Substitutions in a minibinder against an NAD-dependent epimerase/dehydratase domain protein

The target is an NAD-dependent epimerase/dehydratase domain-containing protein from Planctomycetota.

Target sequence: MAAFCCIKSNDKKGHIMKIAVTGLTGFLGYYLAKRFFEKGIQILALVRNTTNLLHLQDFQKNITYVQGNLDDKETLKKFVYGADIVVHMAYERNGASFHEAGNKDIKRFVETNLLGSIELLDAAKCEGVKQCIFISSCAVYGFIYSHIRLDELHPLLPDSNYGAYKASVEAFCHSYFLSKHFGITIFRPVGIYGLAPHLAHSAWYNIVKDIKHGRDVEVSGGGKIVYVEDVVRAIELAAGNKDASGKIYNLMDMYIDNMNVAQIAREICGSRSIISGTPKKSIHTIDNTQSKELGVSYPGIEGVKRYIRELALRI

Starting binder sequence: MKYKITVKMDESKSSKKTNMIRTQALQQVAEILLYAGMTPEEIREIVLKFKPFPNLTEIKIEEI

The predicted pose of the binder on its target:
Amino acid sequence: MAAFCCIKSNDKKGHIMKIAVTGLTGFLGYYLAKRFFEKGIQILALVRNTTNLLHLQDFQKNITYVQGNLDDKETLKKFVYGADIVVHMAYERNGASFHEAGNKDIKRFVETNLLGSIELLDAAKCEGVKQCIFISSCAVYGFIYSHIRLDELHPLLPDSNYGAYKASVEAFCHSYFLSKHFGITIFRPVGIYGLAPHLAHSAWYNIVKDIKHGRDVEVSGGGKIVYVEDVVRAIELAAGNKDASGKIYNLMDMYIDNMNVAQIAREICGSRSIISGTPKKSIHTIDNTQSKELGVSYPGIEGVKRYIRELALRI
Amino acid sequence: MKYKITVKMDESKSSKKTNMIRTQALQQVAEILLYAGMTPEEIREIVLKFKPFPNLTEIKIEEI
Repeated sequence: MAAFCCIKSNDKKGHIMKIAVTGLTGFLGYYLAKRFFEKGIQILALVRNTTNLLHLQDFQKNITYVQGNLDDKETLKKFVYGADIVVHMAYERNGASFHEAGNKDIKRFVETNLLGSIELLDAAKCEGVKQCIFISSCAVYGFIYSHIRLDELHPLLPDSNYGAYKASVEAFCHSYFLSKHFGITIFRPVGIYGLAPHLAHSAWYNIVKDIKHGRDVEVSGGGKIVYVEDVVRAIELAAGNKDASGKIYNLMDMYIDNMNVAQIAREICGSRSIISGTPKKSIHTIDNTQSKELGVSYPGIEGVKRYIRELALRI
Repeated sequence: MKYKITVKMDESKSSKKTNMIRTQALQQVAEILLYAGMTPEEIREIVLKFKPFPNLTEIKIEEI
């Protein structure tokens, strides 16, 4: 029985478990904040500036905000002070789109994201943090050898600046773990889907909106996907869990073609929309055996259908 | 293009094993950043500015 006994709002009589989180204001961070609020878990949140925090206001009694950037050593020490666990999800785009950030100014990108992440790890070591959980990405793999399994042992051959930065942070995570400073857990999610706090940012929003309104769609492509709450569940299962220390986990549910997404939306909405375009098959499957052994449950296509129903209802 | 990546540590401040692990991590990161298109001088400048380990004294990246 893989009972969730590793993280509690109070893990010892009188001691309140404190989790320091970077990236709480983002999409994944919203769901982490919601879940920790439901469980009564206290969060120390690093936030960049006076960014709009309204989407987190329902959870704010469980959140202590520390304003600062990853490149501010004094703030990082303050941020992690007294934390038992650090969850590092932050990714600074410097005003660019998710994947274009590293192409525009590689030097600033590296200074903010890579070196900032290393400074966070060092602050965690200096302040006696017990575990760091790093949200990496399957982008670290890059080029895939066709004759070997795409599991966590596959070589890292990143073919993007985003993948290169994530792979580099993983290297320093490994260094701190092998130097006996703290426990390390690394998650490598694929594309994370779910309802975003700003609905228009939700996965497949435009496809579902067009279908619901009876518009014809031309779609192509597809992607490997994992549901946002299953990523949060993985973090929960790893937090305070000695069996997750030193481990790397792919977070992968399934591949889905955008034509299938449109077809599902059409069925759910009862739409007469004509769907056209080019189907795309997945070339490689990412092995998720280790995350299933950790206790992550992947709903597959039924999870996608539930999500599309919820998205369509809100549009 | 191939590079030789040399890392120097002040060995009086940490164990030989710890310094070897840190050296290997920095070498791997430098290789990744070179592959991503950063120049040797850009990498050296950034690494020494932030000194990700307090006993790091030098990193040299030389084309071979």

Every structure and binding change described here is a computational prediction rather than an experimental observation.

The starting binder serves as our reference, and its Val47, in the second helix, has no steady contact with the target. In your opinion, does changing valine 47 to leucine push predicted affinity up or down? Down. The mutant has no reliable bound pose. The contacts do not explain why, though a larger side chain might disturb the binder's own packing.

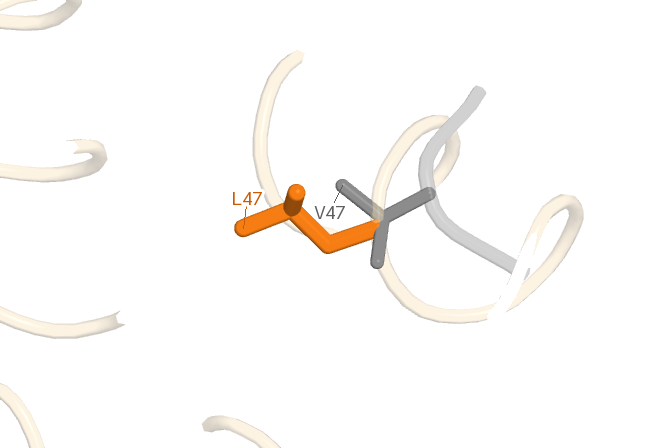
Valine 47 to leucine, with the old side chain gray and the new one orange; target residues would be blue, but none is near enough to draw. Here and below, any dashes link polar atoms that lie close in one sampled model; the discussion ignores those that don't recur across predictions.

Further along that helix, the binder's Phe53 rests against the target's Phe172 and Tyr176. Does the phenylalanine 53 to serine mutant show enhanced predicted affinity over the reference? No, diminished. The model cannot place it with confidence. A small, polar serine probably leaves uncovered the aromatic surface that the ring shields from water.

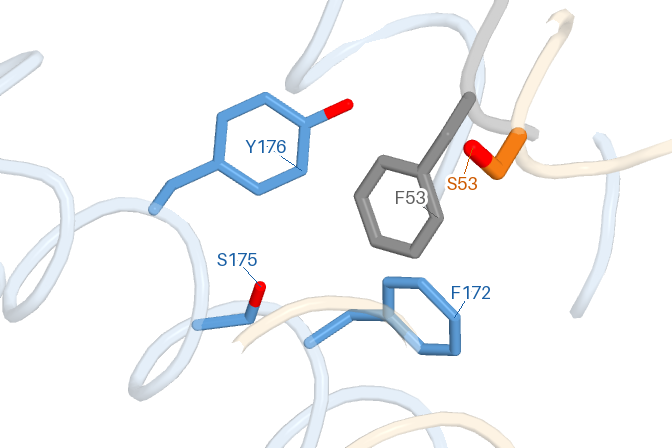
Phenylalanine 53 to serine, with target residues Phe172, Ser175 and Tyr176.

In the binder's first helix, Leu33 touches the target's Val110 and Leu114. What does leucine 33 to lysine do to the modelled strength of the complex? It weakens it greatly, and no dependable pose emerges. The likely cost is putting a charge among hydrocarbon side chains, which cannot replace the water it gives up.

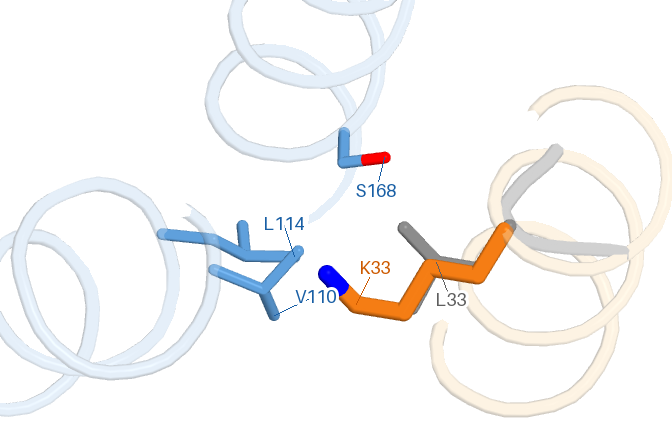
Leucine 33 to lysine, overlaid on the reference pose, with target residues Val110, Leu114 and Ser168.

Gln28, also in the binder's first helix, only grazes the target's Ala171. True or false: glutamine 28 to histidine changes predicted binding very little? False; binding deteriorates, and the binder's placement becomes uncertain. A stiff ring may fit less easily than a flexible glutamine, but so faint a contact offers no real explanation.

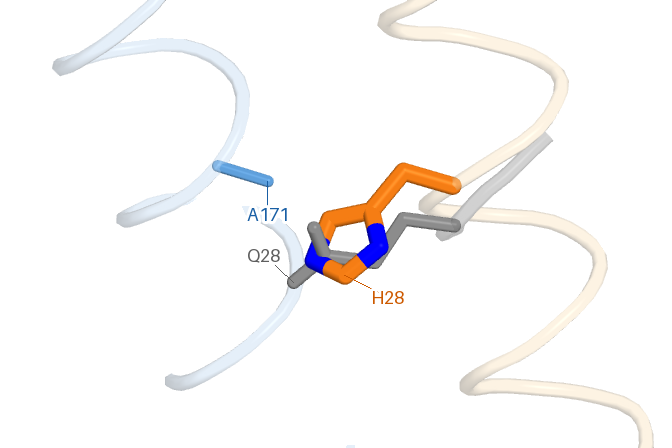
Glutamine 28 to histidine, with target residue Ala171.

The binder's Pro54, in the second helix, makes no consistent contact with the target. Would you expect proline 54 to phenylalanine to raise or lower computed affinity? It raises it by a large margin. The new ring lies against the target's Phe172, and the whole pose shifts. The binder's Tyr35 now reaches the target's Leu157, and its Met38 and Glu45 pack against the target's Lys107, while its Leu33 leaves the target's Leu114. Covering aromatic surface probably helps, and replacing proline also restores a backbone hydrogen-bond donor, although neither effect can be separated from the change in pose. This mutant becomes the reference.

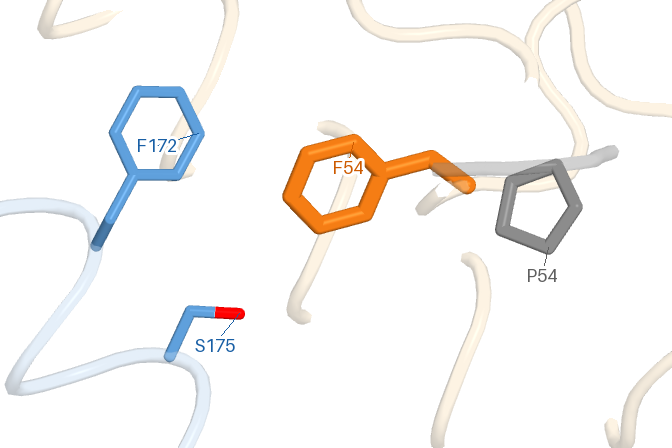
Proline 54 to phenylalanine, with the earlier binder overlaid on the new pose, beside target residues Phe172 and Ser175.

Ile46, in the binder's second helix, sits against the target's Lys107, Val110 and Glu111. Is the isoleucine 46 to lysine mutant predicted to bind more tightly than the reference? No, far less tightly, and it has no trustworthy pose. Lysine could in principle pair with Glu111, but it presumably spoils the nonpolar contact with Val110 and brings a like charge toward Lys107.

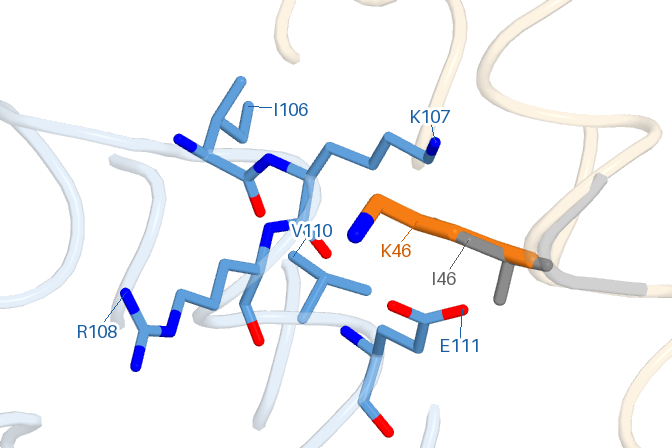
Isoleucine 46 to lysine, overlaid on the reference pose, with target residues including Lys107, Val110 and Glu111.

One helical turn on, the binder's Phe50 now lies among the target's Leu114, Leu115, Ile118 and Phe172. What does phenylalanine 50 to methionine do to the predicted stability of the complex? It strengthens it. Methionine touches the same residues, and the binder's Phe53 loses a contact with the target's Leu115. The contacts alone do not account for the gain, but a slender, flexible side chain may follow this hydrophobic surface better than a rigid ring. The reference now carries both Phe54 and Met50.

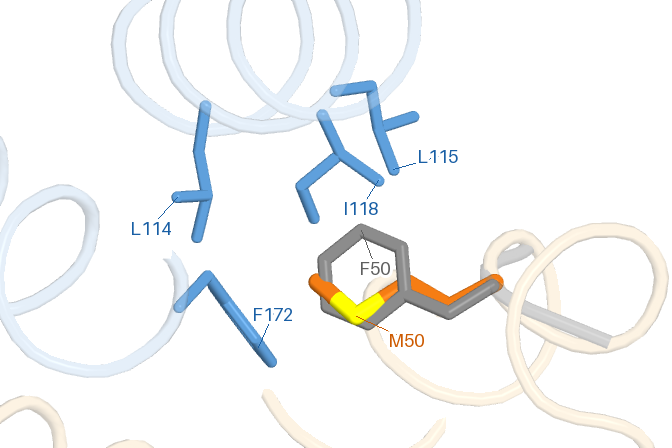
Phenylalanine 50 to methionine, with target residues Leu114, Leu115, Ile118 and Phe172.

Back in the first helix, the binder's Val29 meets the target's Ser168 and Phe172. True or false: valine 29 to isoleucine makes little difference to modelled binding? False; binding deteriorates sharply. Isoleucine keeps both contacts and adds the target's Ala171, but the binder's Ala25 loses the target's Phe172, and its Phe54 loses the target's Ile118 and Tyr176. One extra carbon appears to be enough to wedge neighboring surfaces apart.

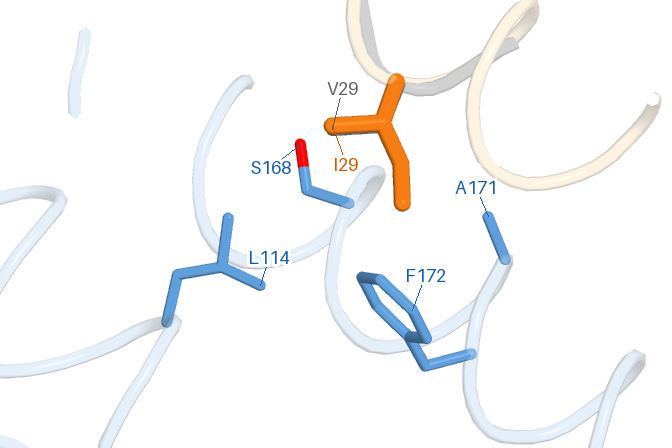
Valine 29 to isoleucine, with target residues Leu114, Ser168, Ala171 and Phe172.

Earlier in that helix, the binder's Thr18 just brushes the target's Ser179. Which way do you think threonine 18 to glutamate moves predicted affinity? Neither way, it seems. Glutamate packs against Ser179 and forms a hydrogen bond with the target's His181. At the rim of an interface, such a bond may do little more than replace one with water. The reference keeps its threonine.

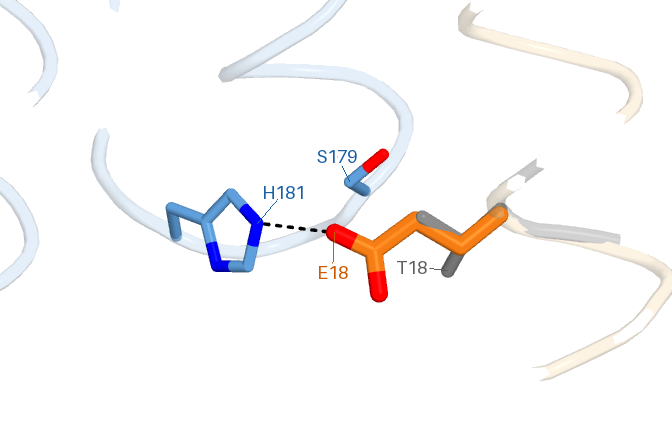
Threonine 18 to glutamate, with target residues Ser179 and His181.

The binder's Arg22, a turn away, holds its positive charge close to the target's Lys125. Does the arginine 22 to histidine mutant have higher computed affinity than the reference? No, the two are comparable. The like-charge pairing disappears, and histidine makes a hydrogen bond to the target's Ser179. Perhaps water already screens the repulsion, leaving little to gain. Arginine stays.

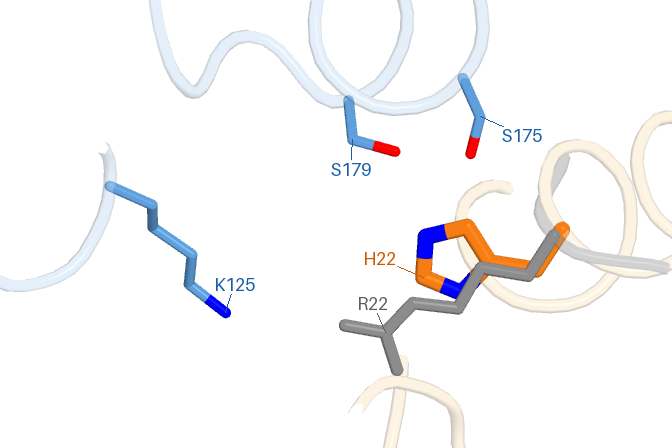
Arginine 22 to histidine, with target residues Lys125, Ser175 and Ser179.

Consider again the binder's Val29, against the target's Ser168 and Phe172. What does valine 29 to leucine do to the modelled strength of the complex? It weakens it severely, leaving no convincing pose. Leucine branches farther from the backbone than isoleucine yet also fares badly, which suggests that the difficulty is the volume they share.

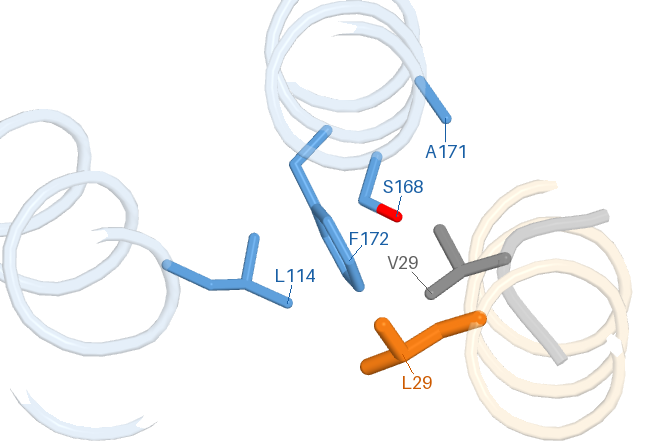
Valine 29 to leucine, with target residues Leu114, Ser168, Ala171 and Phe172.

In the second helix, the binder's Glu45 lies along the target's Lys107 and forms a salt bridge with it. True or false: glutamate 45 to tryptophan leaves predicted binding much as it is? False; binding is far weaker. Tryptophan spreads over the target's Lys107, Val110 and Glu111, but the salt bridge is gone. The binder's Leu33, Ile46 and Phe54 also lose contact with the target's Val110, Glu111 and Ile118, respectively. The bulky ring seems to sacrifice a charge pair while displacing side chains that already fit.

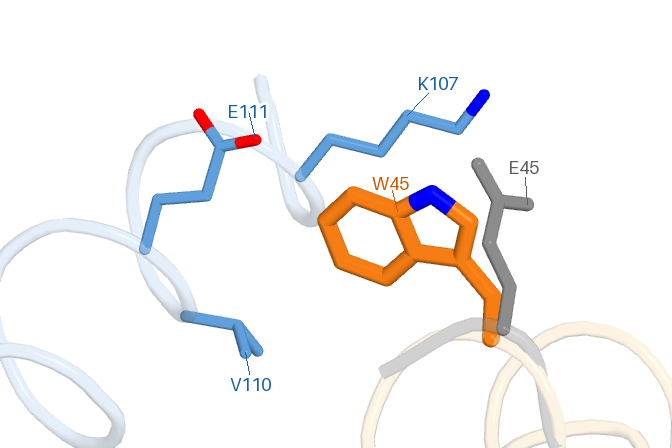
Glutamate 45 to tryptophan, with target residues Lys107, Val110 and Glu111.

The reference still has Val29 facing the target's Ser168 and Phe172. What is your view: does valine 29 to methionine send computed affinity up or down? Down, though less steeply than isoleucine or leucine. Methionine keeps Phe172 and trades Ser168 for the target's Leu114. The binder's Ile46 loses the target's Val110, and its Phe54 again loses the target's Ile118 and Tyr176. Flexibility may soften the penalty, but each of these larger side chains seems too much for the space.

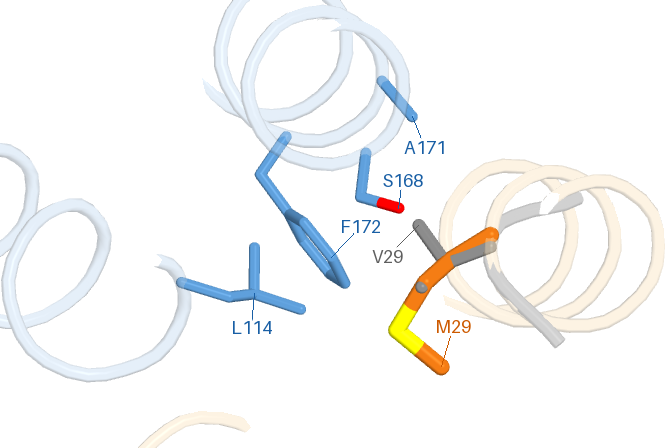
Valine 29 to methionine, with target residues Leu114, Ser168, Ala171 and Phe172.

The binder's Met50 nestles among the target's Leu114, Leu115, Ile118 and Phe172. Does the methionine 50 to tyrosine mutant show enhanced predicted affinity over the reference? No, greatly diminished. Tyrosine reaches the same residues, while the binder's Phe54 loses the target's Tyr176. As with phenylalanine, a rigid ring may fit poorly here, and tyrosine adds a hydroxyl with no evident polar partner.

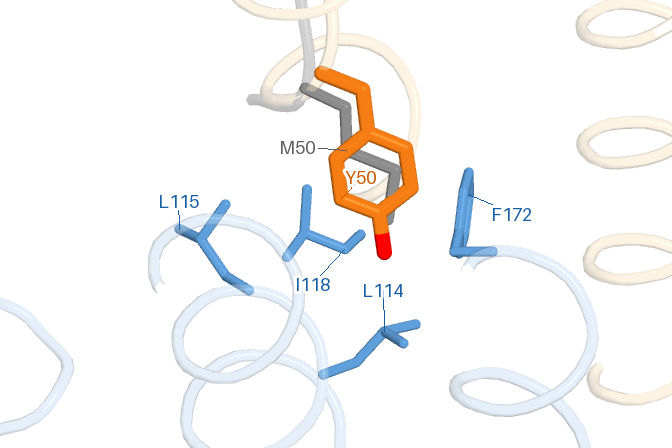
Methionine 50 to tyrosine, with target residues Leu114, Leu115, Ile118 and Phe172.

In the current reference, the binder's Ile46 contacts the target's Val110 and Glu111. What does isoleucine 46 to leucine do to the computed strength of the complex? Nothing notable. Leucine keeps Glu111 and exchanges Val110 for the target's Leu115. Set beside the lysine result, this suggests that nonpolar character matters more here than exact branching. The reference keeps isoleucine.

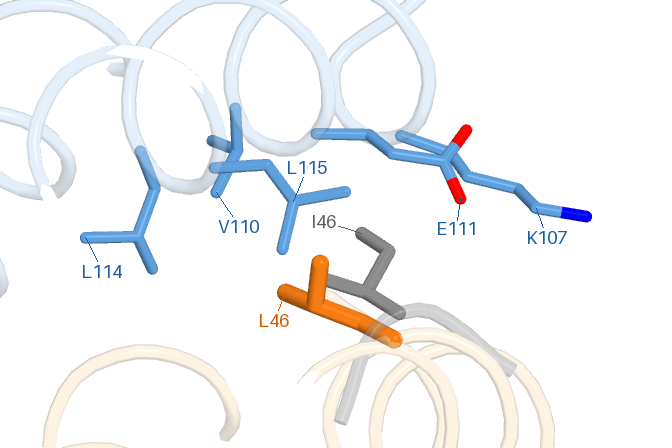
Isoleucine 46 to leucine, with target residues Lys107, Val110, Glu111, Leu114 and Leu115.

The best design overall therefore carries proline 54 to phenylalanine and phenylalanine 50 to methionine. It is predicted to bind far more strongly than the starting binder, with a confidently modelled interface.

Final binder sequence: MKYKITVKMDESKSSKKTNMIRTQALQQVAEILLYAGMTPEEIREIVLKMKPFFNLTEIKIEEI

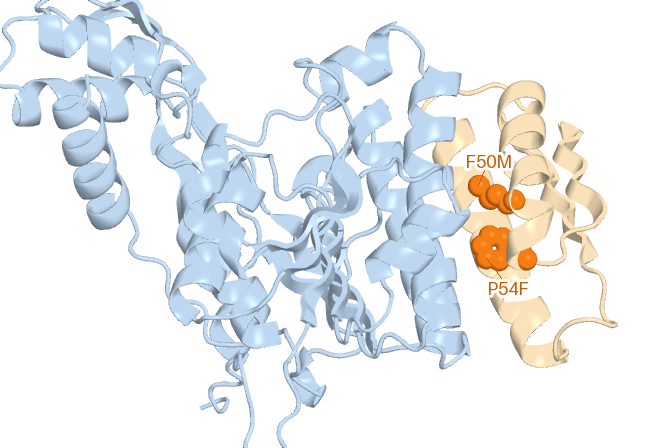
The whole final complex, with the target pale blue, the binder pale orange and the substituted side chains as orange spheres.

So what does this target want from a binder? The predictions favor close, nonpolar coverage of its helical surface around Val110, Leu114, Leu115, Ile118, Phe172 and Tyr176. Target Phe172 is central, meeting the binder's Ala25, Leu26, Val29, Met50 and Phe54. The favored binder side chains are phenylalanine at 54, flexible methionine at 50, compact valine at 29, leucine at 33, and isoleucine or leucine at 46. Binder Phe53, which ends up against the target's Ile118, Glu119 and Asp122, is preferred to serine, though that comparison comes from the starting pose.

Beside this core, the predictions favor keeping the binder's Glu45 paired with the target's Lys107. The binder's Lys49 makes another salt bridge, with the target's Glu111, but its contribution is untested. New hydrogen bonds from binder positions 18 and 22 bring no clear predicted gain. The changes to avoid are lysine at 33 or 46, added bulk at 29, an aromatic ring at 50 and tryptophan at 45, along with leucine at 47 and histidine at 28, whose costs remain unexplained. In these models, a side chain that touches more of the target can still weaken binding when its neighbors lose their hold.